# Editing a minibinder against a Reinekea DinB family protein

The target was a DinB family protein from Reinekea.

Target sequence: MKTLCYANNDVLDQLALLIELTRPVYRETAEGAQASIGQHVRHILDHYRAVKTGIEENCIDYNRRHRNSPVEHCPESALETINELKHWLSTGAFTNNDIAVISEICLNTTQSERLHSNLSRELLYLINHSIHHMAYSSVLAKQLNINLPAHIGLAPGTRTHLRHQSEELTHA

Starting minibinder: SRERIARRVRRFIEDGNLEELARFIYSSDVAGNVEALDLVAEEIAAALRSASSEDRPKYLAPLEEVLRLI

Predicted structure:
């Protein structure tokens, strides 16, 4: 459990760096994109807040929106939210309890479903979800003439190293 | 294997086959498979980082669709 919390803190550190480096274009929508970097940051942080709130309620609702948060418009607000979440991850007592997840209704227009999960699986999902949105945000930044460090949008860990070693042995 | 999915995505992008890429993203082999969605997202993002600024906008929407499914 602590390993997943540490990995999520590393993800949030990467997100903070992304925000700092993209301040000049944070609210801009690149050609061909539907959302700004700020909107992707808000989307990531909404997912973290959904898990934090969902632990108390034993049900995570990833569709919850934070209308009053200026996160998608204001880098300072996003950084403040990150600091609060890092504090939560560092000071929380996390046990791998079963937890319900409310599924997205737009893919199934007839019913909403309550999925069965556990906290470890949802913490791992936060890492994966955030990494993909940061990888996309690095592409948006590049389209807006900002090159982010290469490590932003890569999963914590070394799967790239394992894949690279395997490919060297096969020499295709 | 996962390498086969990655190669298909790279091929669609290299050939400019936006319609086929979109169909592949929504296929049962990808849309309902978390590991496949991860691989597709990674491959599109990697290709777009190396793409020219002229070509990059053409493939942003497919990547946004994969993110929506994740």
């Amino acid at each position: 459990m602590k390993t997943l919390c540490y990995a999520n803190n590393d993800v949030l550190d990467q997100l903070a760096l992304l925000i700092e480096l993209t301040r000049p274009v944070y609210r801009e929508t690149a050609e061909g994109a539907q959302a700004s970097i700020g909107q992707h940051v808000r989307h990531i942080l909404d997912h973290y807040r959904a898990v934090k709130t969902g632990i108390e309620e034993n049900c995570i609702d990833y569709n919850r929106r934070h209308r009053n948060s200026p996160v998608e418009h204001c880098p300072e607000s996003a950084l403040e939210t990150i600091n609060e979440l890092k504090h939560w991850l560092s000071t929380g007592a996390f046990t791998n309890n079963d937890i319900a997840v409310i599924s997205e209704i737009c893919l199934n227009t007839t019913q909403s479903e309550r999925l069965h999960s556990n906290l470890s699986r949802e913490l791992l999902y936060l890492i994966n979800h955030s990494i993909h949105h940061m990888a996309y945000s690095s592409v948006l930044a590049k389209q807006l003439n900002i090159n982010l460090p290469a490590h932003i949008g890569l999963a914590p860990g070394t799967r790239t190293h394992l894949r690279h070693q395997s490919e060297e042995l096969t020499h295709a | 294997s996962r390498e086969r999915i990655a190669r298909r995505v790279r091929r669609f992008i290299e050939d400019g086959n936006l319609e086929e890429l979109a169909r592949f993203i929504y296929s049962s082999d990808v849309a309902g498979n978390v590991e496949a969605l991860d691989l597709v997202a990674e491959e599109i993002a990697a290709a777009l980082r190396s793409a020219s600024s002229e070509d990059r906008p053409k493939y942003l929407a497919p990547l946004e669709e994969v993110l929506r499914l994740i």

All structures and binding effects described here came from computation rather than measurement.

## Along the binder's fourth helix

The first mutant, L67M, ranked far lower than the starting design. The binder's L67, in helix 4, had rested against the target's H132, H133 and Y136, and with methionine there the complex could not be modelled with confidence. Both side chains are hydrophobic, so the compact, branched shape of leucine probably suited these rings better than a longer, more flexible chain.

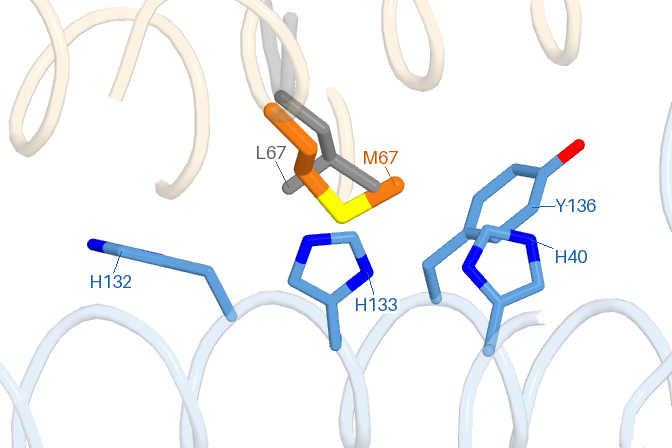
L67M beside the target's H40, H132, H133 and Y136, with the old side chain in gray, the new one in orange and target residues in blue. These views use one predicted model apiece and draw its polar contacts as dashes; some don't hold up in repeat predictions, and the text doesn't count them.

D38N and L60V came next, and together they made predicted binding far weaker. In helix 3, the binder's D38 had hydrogen-bonded to the target's N128 and H132, while L60 in helix 4 had lain against the target's G32, A33, Y136 and L140. No reliable binding mode emerged for the mutant. Valine may have been too short for that patch, but the change at 38 could also have been responsible.

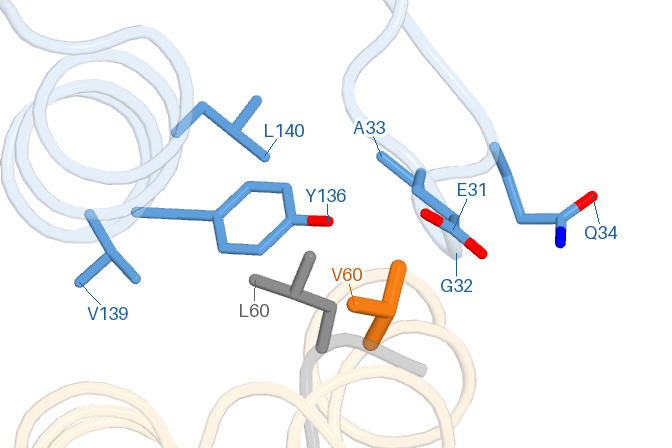
L60V with nearby target residues, including G32, A33, Y136 and L140.

With L60W alone, the design ranked far lower. Leucine's contacts with the target's G32, A33, Y136 and L140 gave way to an arrangement too uncertain to interpret. Tryptophan's double ring was plausibly too bulky for the space.

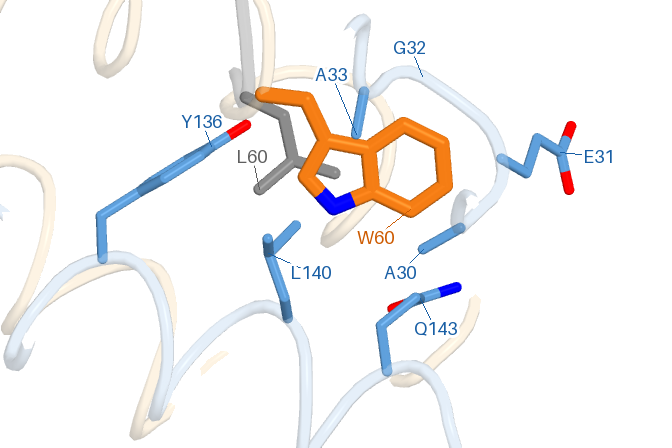
L60W laid onto the earlier design's pose, near the target's G32, A33, Y136 and L140.

Combining E3R, L63M and I70V left predicted binding about the same, and the starting design stayed in place. The binder's position 3, in helix 1, had no lasting contact with the target at either charge. M63 met the target's Y136 just as leucine had. At the binder's C-terminus, V70 kept the contact with the target's H132 and the hydrogen bond to Y125, which used the backbone and so needed no particular side chain.

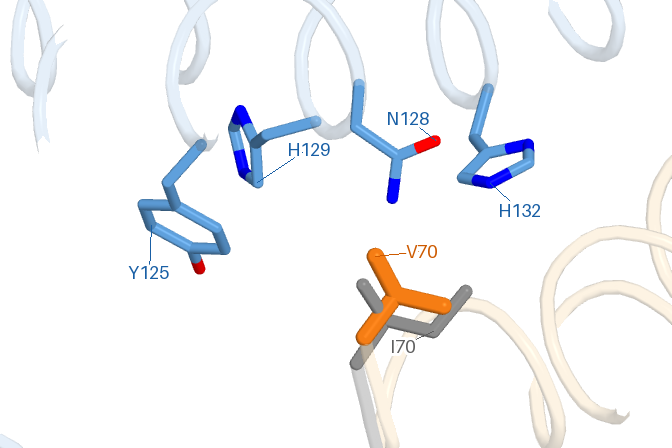
I70V beside the target's Y125, N128, H129 and H132.

The single edit L63F made predicted binding far stronger. Leucine at this helix 4 position had touched only the target's Y136, whereas phenylalanine also reached A135. A broad, rigid ring likely covered this nonpolar surface more fully than leucine or methionine could. Elsewhere, the binder's R49 gained a hydrogen bond to the backbone of the target's I152, and the binder's L69 lost contact with the target's L107. This mutant became the best design so far.

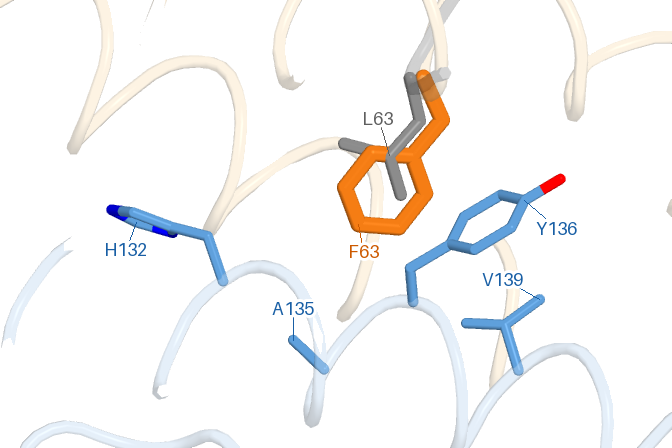
L63F among the target's H132, A135, Y136 and V139.

## Around the target's N128 and Q143

On that background, D38S, S53K and L60F together ranked higher. The binder's S38 preserved the hydrogen bonds to the target's N128 and H132, so these did not require a negative charge. K53, in the loop between helices 3 and 4, kept its backbone hydrogen bond to the target's Q143, laid its longer side chain against that residue and added a hydrogen bond to N145.

The binder's F60 retained leucine's partners and extended to the target's Q143, suggesting room for a single ring where tryptophan had fared poorly. Among the smaller changes, the binder's E42 met the target's H132, and the binder's R2 came near the similarly charged R163 of the target. No edit could be credited individually, and all three were carried forward.

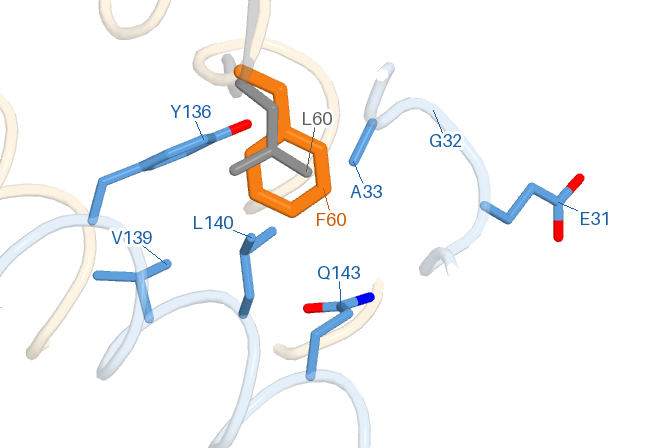
L60F with surrounding target residues, including G32, A33, Y136, L140 and Q143.

Predicted binding was essentially unchanged by P57T with L69M. The binder's P57, early in helix 4, had leaned on the target's Q143, and threonine only grazed Q143 and E31. Position 69 made no consistent contact before or after. The binder's K53 lost its hydrogen bond to the target's N145 while R56 regained contact with the target's V139, perhaps an even trade. Neither edit was kept.

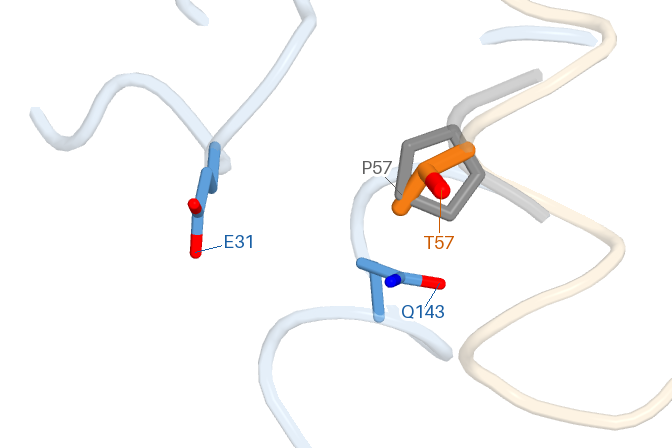
P57T next to the target's E31 and Q143.

## The edges and centre of the interface

The mutant carrying V34A and L69I ranked about level with the best design so far and was not adopted. The binder's V34, in helix 3, had only brushed the target's N128, so shortening it gave up little. Isoleucine at 69 stayed clear of the target, as leucine had. A few contacts came and went elsewhere, with no evident net effect.

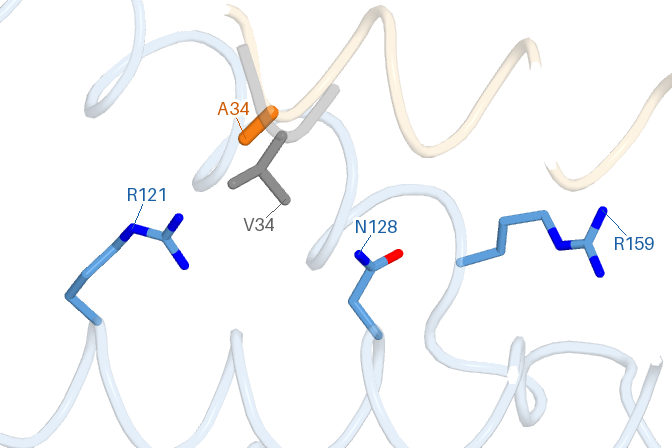
V34A near the target's R121, N128 and R159.

V34E, E35D and F60N together ranked far lower. The two helix 3 edits changed little at the interface: the binder's E34 skimmed the target's Y125 and N128, and D35 remained out of contact. At 60, asparagine formed a hydrogen bond to the target's Q143 but no longer reached L140, and the binder's K53 lost its backbone bond to Q143. Putting a small polar group on a largely hydrophobic patch was the likeliest cause, though this mutant did not isolate it.

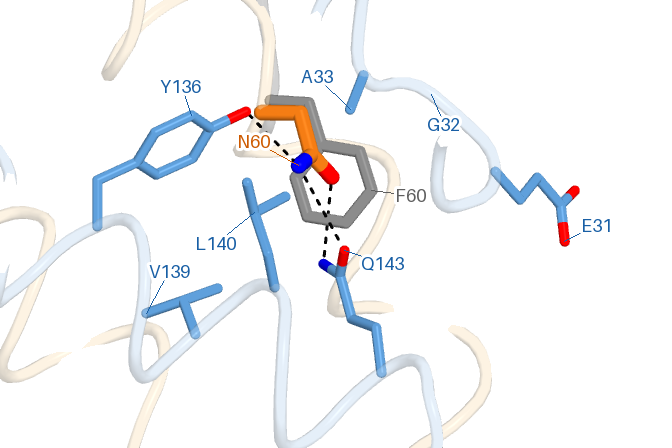
F60N facing target residues that include G32, A33, Y136, L140 and Q143.

Predicted binding was weaker with L69N. Leucine at this position near the end of helix 4 had no persistent target contact, and asparagine made only a glancing one with the target's L107. Yet the binder shifted: its V34 and L37 settled against the target's I131, and its S38 lost the hydrogen bonds to the target's N128 and H132. Since methionine and isoleucine had been tolerated, a hydrophobic residue at 69 may have helped hold the binder's own shape.

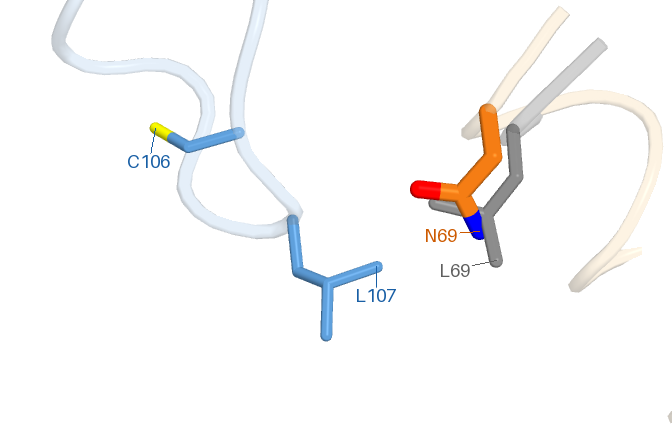
L69N near the target's C106 and L107.

A mutant with A31E, E35Q and L67G ranked far lower. The binder's positions 31, in a loop, and 35, in helix 3, stayed off the target before and after. Glycine at 67 reduced leucine's contact with the target's H132, H133 and Y136 to a faint touch on H132, and the binder's S38 again lost its hydrogen bonds. Glycine both removes the side chain and tends to destabilize helices, making it the main suspect among the three, in keeping with the sensitivity seen for L67M.

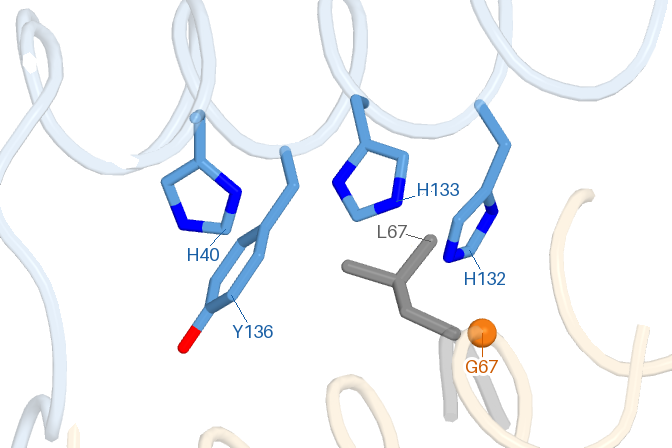
L67G beside the target's H40, H132, H133 and Y136.

## Helix 3 across the target's H132 and V139

Pairing L48V with S50K gave stronger predicted binding. The binder's V48 sat against the target's V139 as leucine had, and position 50 engaged the target with neither serine nor lysine. The binder's R2 was no longer close to the target's R163, which may have eased a repulsion between positive charges. That pairing had also vanished in mutants that ranked no higher, however, so the contacts did not really explain the gain. Both edits entered the best design so far.

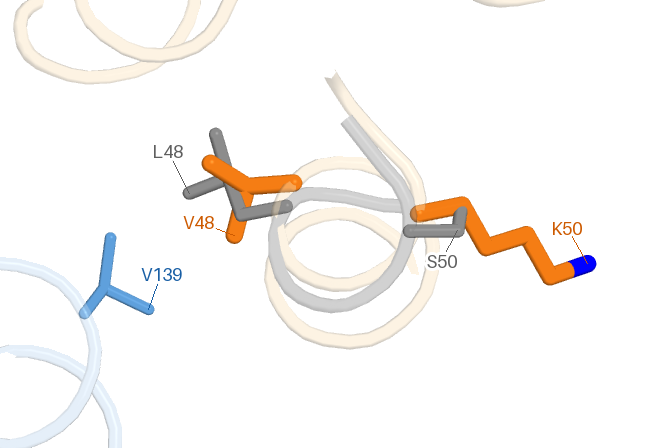
L48V and S50K, with the target's V139.

The combination of V34I, A41K and E42V made predicted binding far weaker. The binder's A41 had nestled against the target's H132, but the mutant bound in a different orientation, with K41 only lightly meeting the target's A135 and G153. The binder's positions 34 and 42 lost their marginal contacts. A long, charged lysine may not have fitted where alanine had, although the other edits could have contributed.

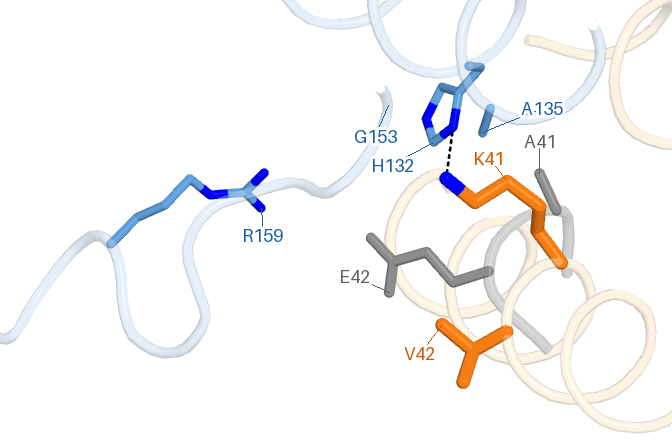
A41K and E42V near the target's H132, A135, G153 and R159.

A41F by itself ranked far lower. Replacing the methyl group that had touched the target's H132 with a ring left the binder without a dependable placement. The helix probably ran too close to the histidine to admit so large a side chain.

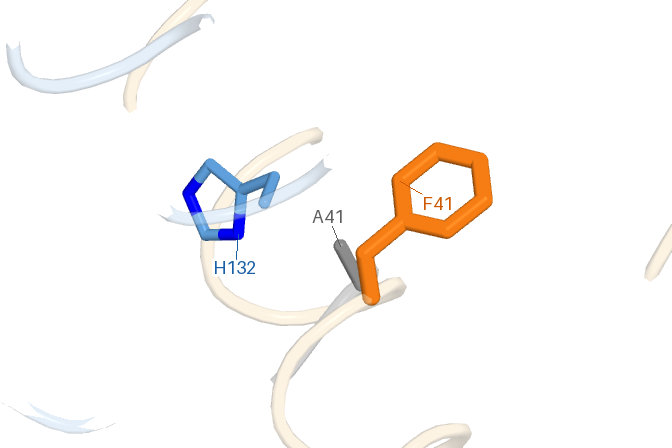
A41F laid onto the earlier design's pose, beside the target's H132.

When A31S and A41F were made together, predicted binding was again far weaker, and the complex was again too uncertain to read. The binder's A31 had been away from the target. Because A41F alone had caused the same outcome, the loop edit evidently did nothing to offset it.

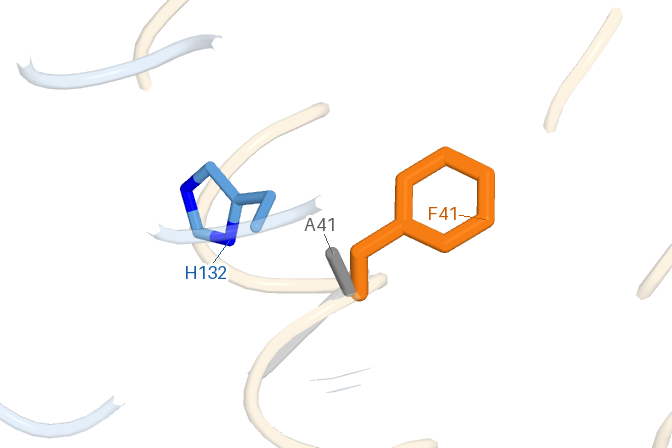
A41F from the mutant with A31S, laid onto the earlier design's pose by the target's H132.

The edit A41S also ranked far lower. The binder moved to a different site of contact, placing S41 against the target's K142 instead of H132. Serine is only a hydroxyl group larger than alanine, so bulk was unlikely to be the whole story. Together, the edits at 41 suggested a need for something both small and nonpolar, perhaps helped by alanine's strong preference for helices.

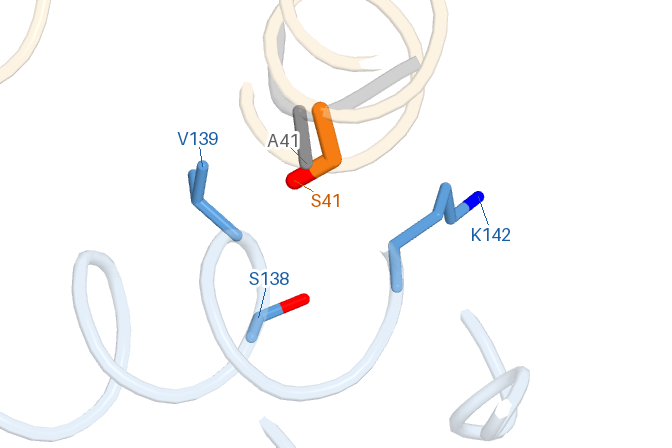
A41S with the old binder laid onto the new pose, near the target's S138, V139 and K142.

## Helix 4 beside the target's L140 and Q143

Made alone, F60N gave far weaker predicted binding. Asparagine hydrogen-bonded to the target's Q143 and the backbone of E31, but gave up phenylalanine's contacts with the target's A33 and L140. The binder's K53 also let go of the target's Q143 and N145. The new polar bonds apparently could not replace hydrophobic coverage, and this edit was enough to account for the earlier drop with V34E and E35D.

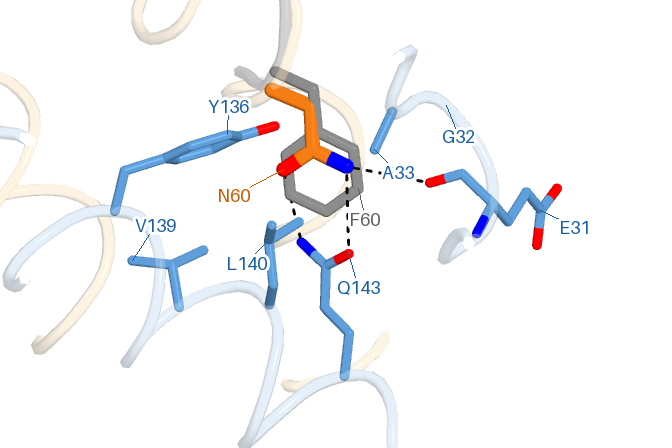
F60N among target residues that include E31, G32, Y136, L140 and Q143.

R56A together with F60N ranked far lower than the best design so far. The binder's R56, in helix 4, had lain along the target's K142 and Q143 and hydrogen-bonded to Q143, while alanine scarcely reached that glutamine. N60 kept only the target's Y136 and Q143 as partners. Removing the positive charge near K142 brought no rescue, but with F60N already so costly, the value of R56 itself remained unclear.

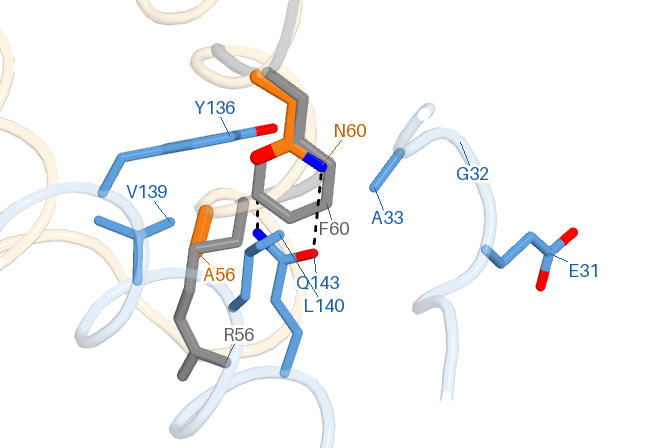
F60N and R56A near the target's Y136, V139, L140 and Q143.

## What this target wants from a binder

The best design overall carried D38S, L48V, S50K, S53K, L60F and L63F. It ranked far higher than the starting design, and its interface was predicted with confidence.

Final minibinder: SRERIARRVRRFIEDGNLEELARFIYSSDVAGNVEALSLVAEEIAAAVRKASKEDRPKYFAPFEEVLRLI

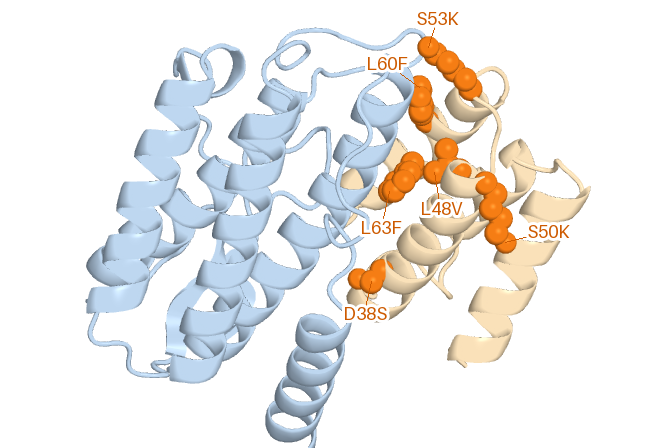
The whole final complex, with the target in pale blue, the binder in pale orange and side chains that differ from the start as orange spheres.

The predictions favored a hydrophobic face on the binder's helix 4, gathered around the target's Y136. Phenylalanine at 63, covering the target's A135 and Y136, was the clearest single gain. Position 60 suited leucine or phenylalanine against the target's G32, A33, Y136 and L140, and position 67 suited leucine against H132, H133 and Y136. On helix 3, the preference was for alanine at 41, close to the target's H132, with valine or leucine at 48 against V139.

Polar contacts framed this core in the models. The binder's S38 bonded to the target's N128 and H132, K53 to Q143 and N145, R56 to Q143, E64 to Q34 and Y136, and the backbone of I70 to Y125. Their separate worth was never isolated, and E64 was never edited.

The predictions argued against larger or polar residues at the binder's position 41, tryptophan or asparagine at 60, and methionine or probably glycine at 67. They also favored keeping position 69 hydrophobic, even without direct target contact. Above all, they favored nonpolar side chains sized to each patch over extra hydrogen bonds in the hydrophobic core.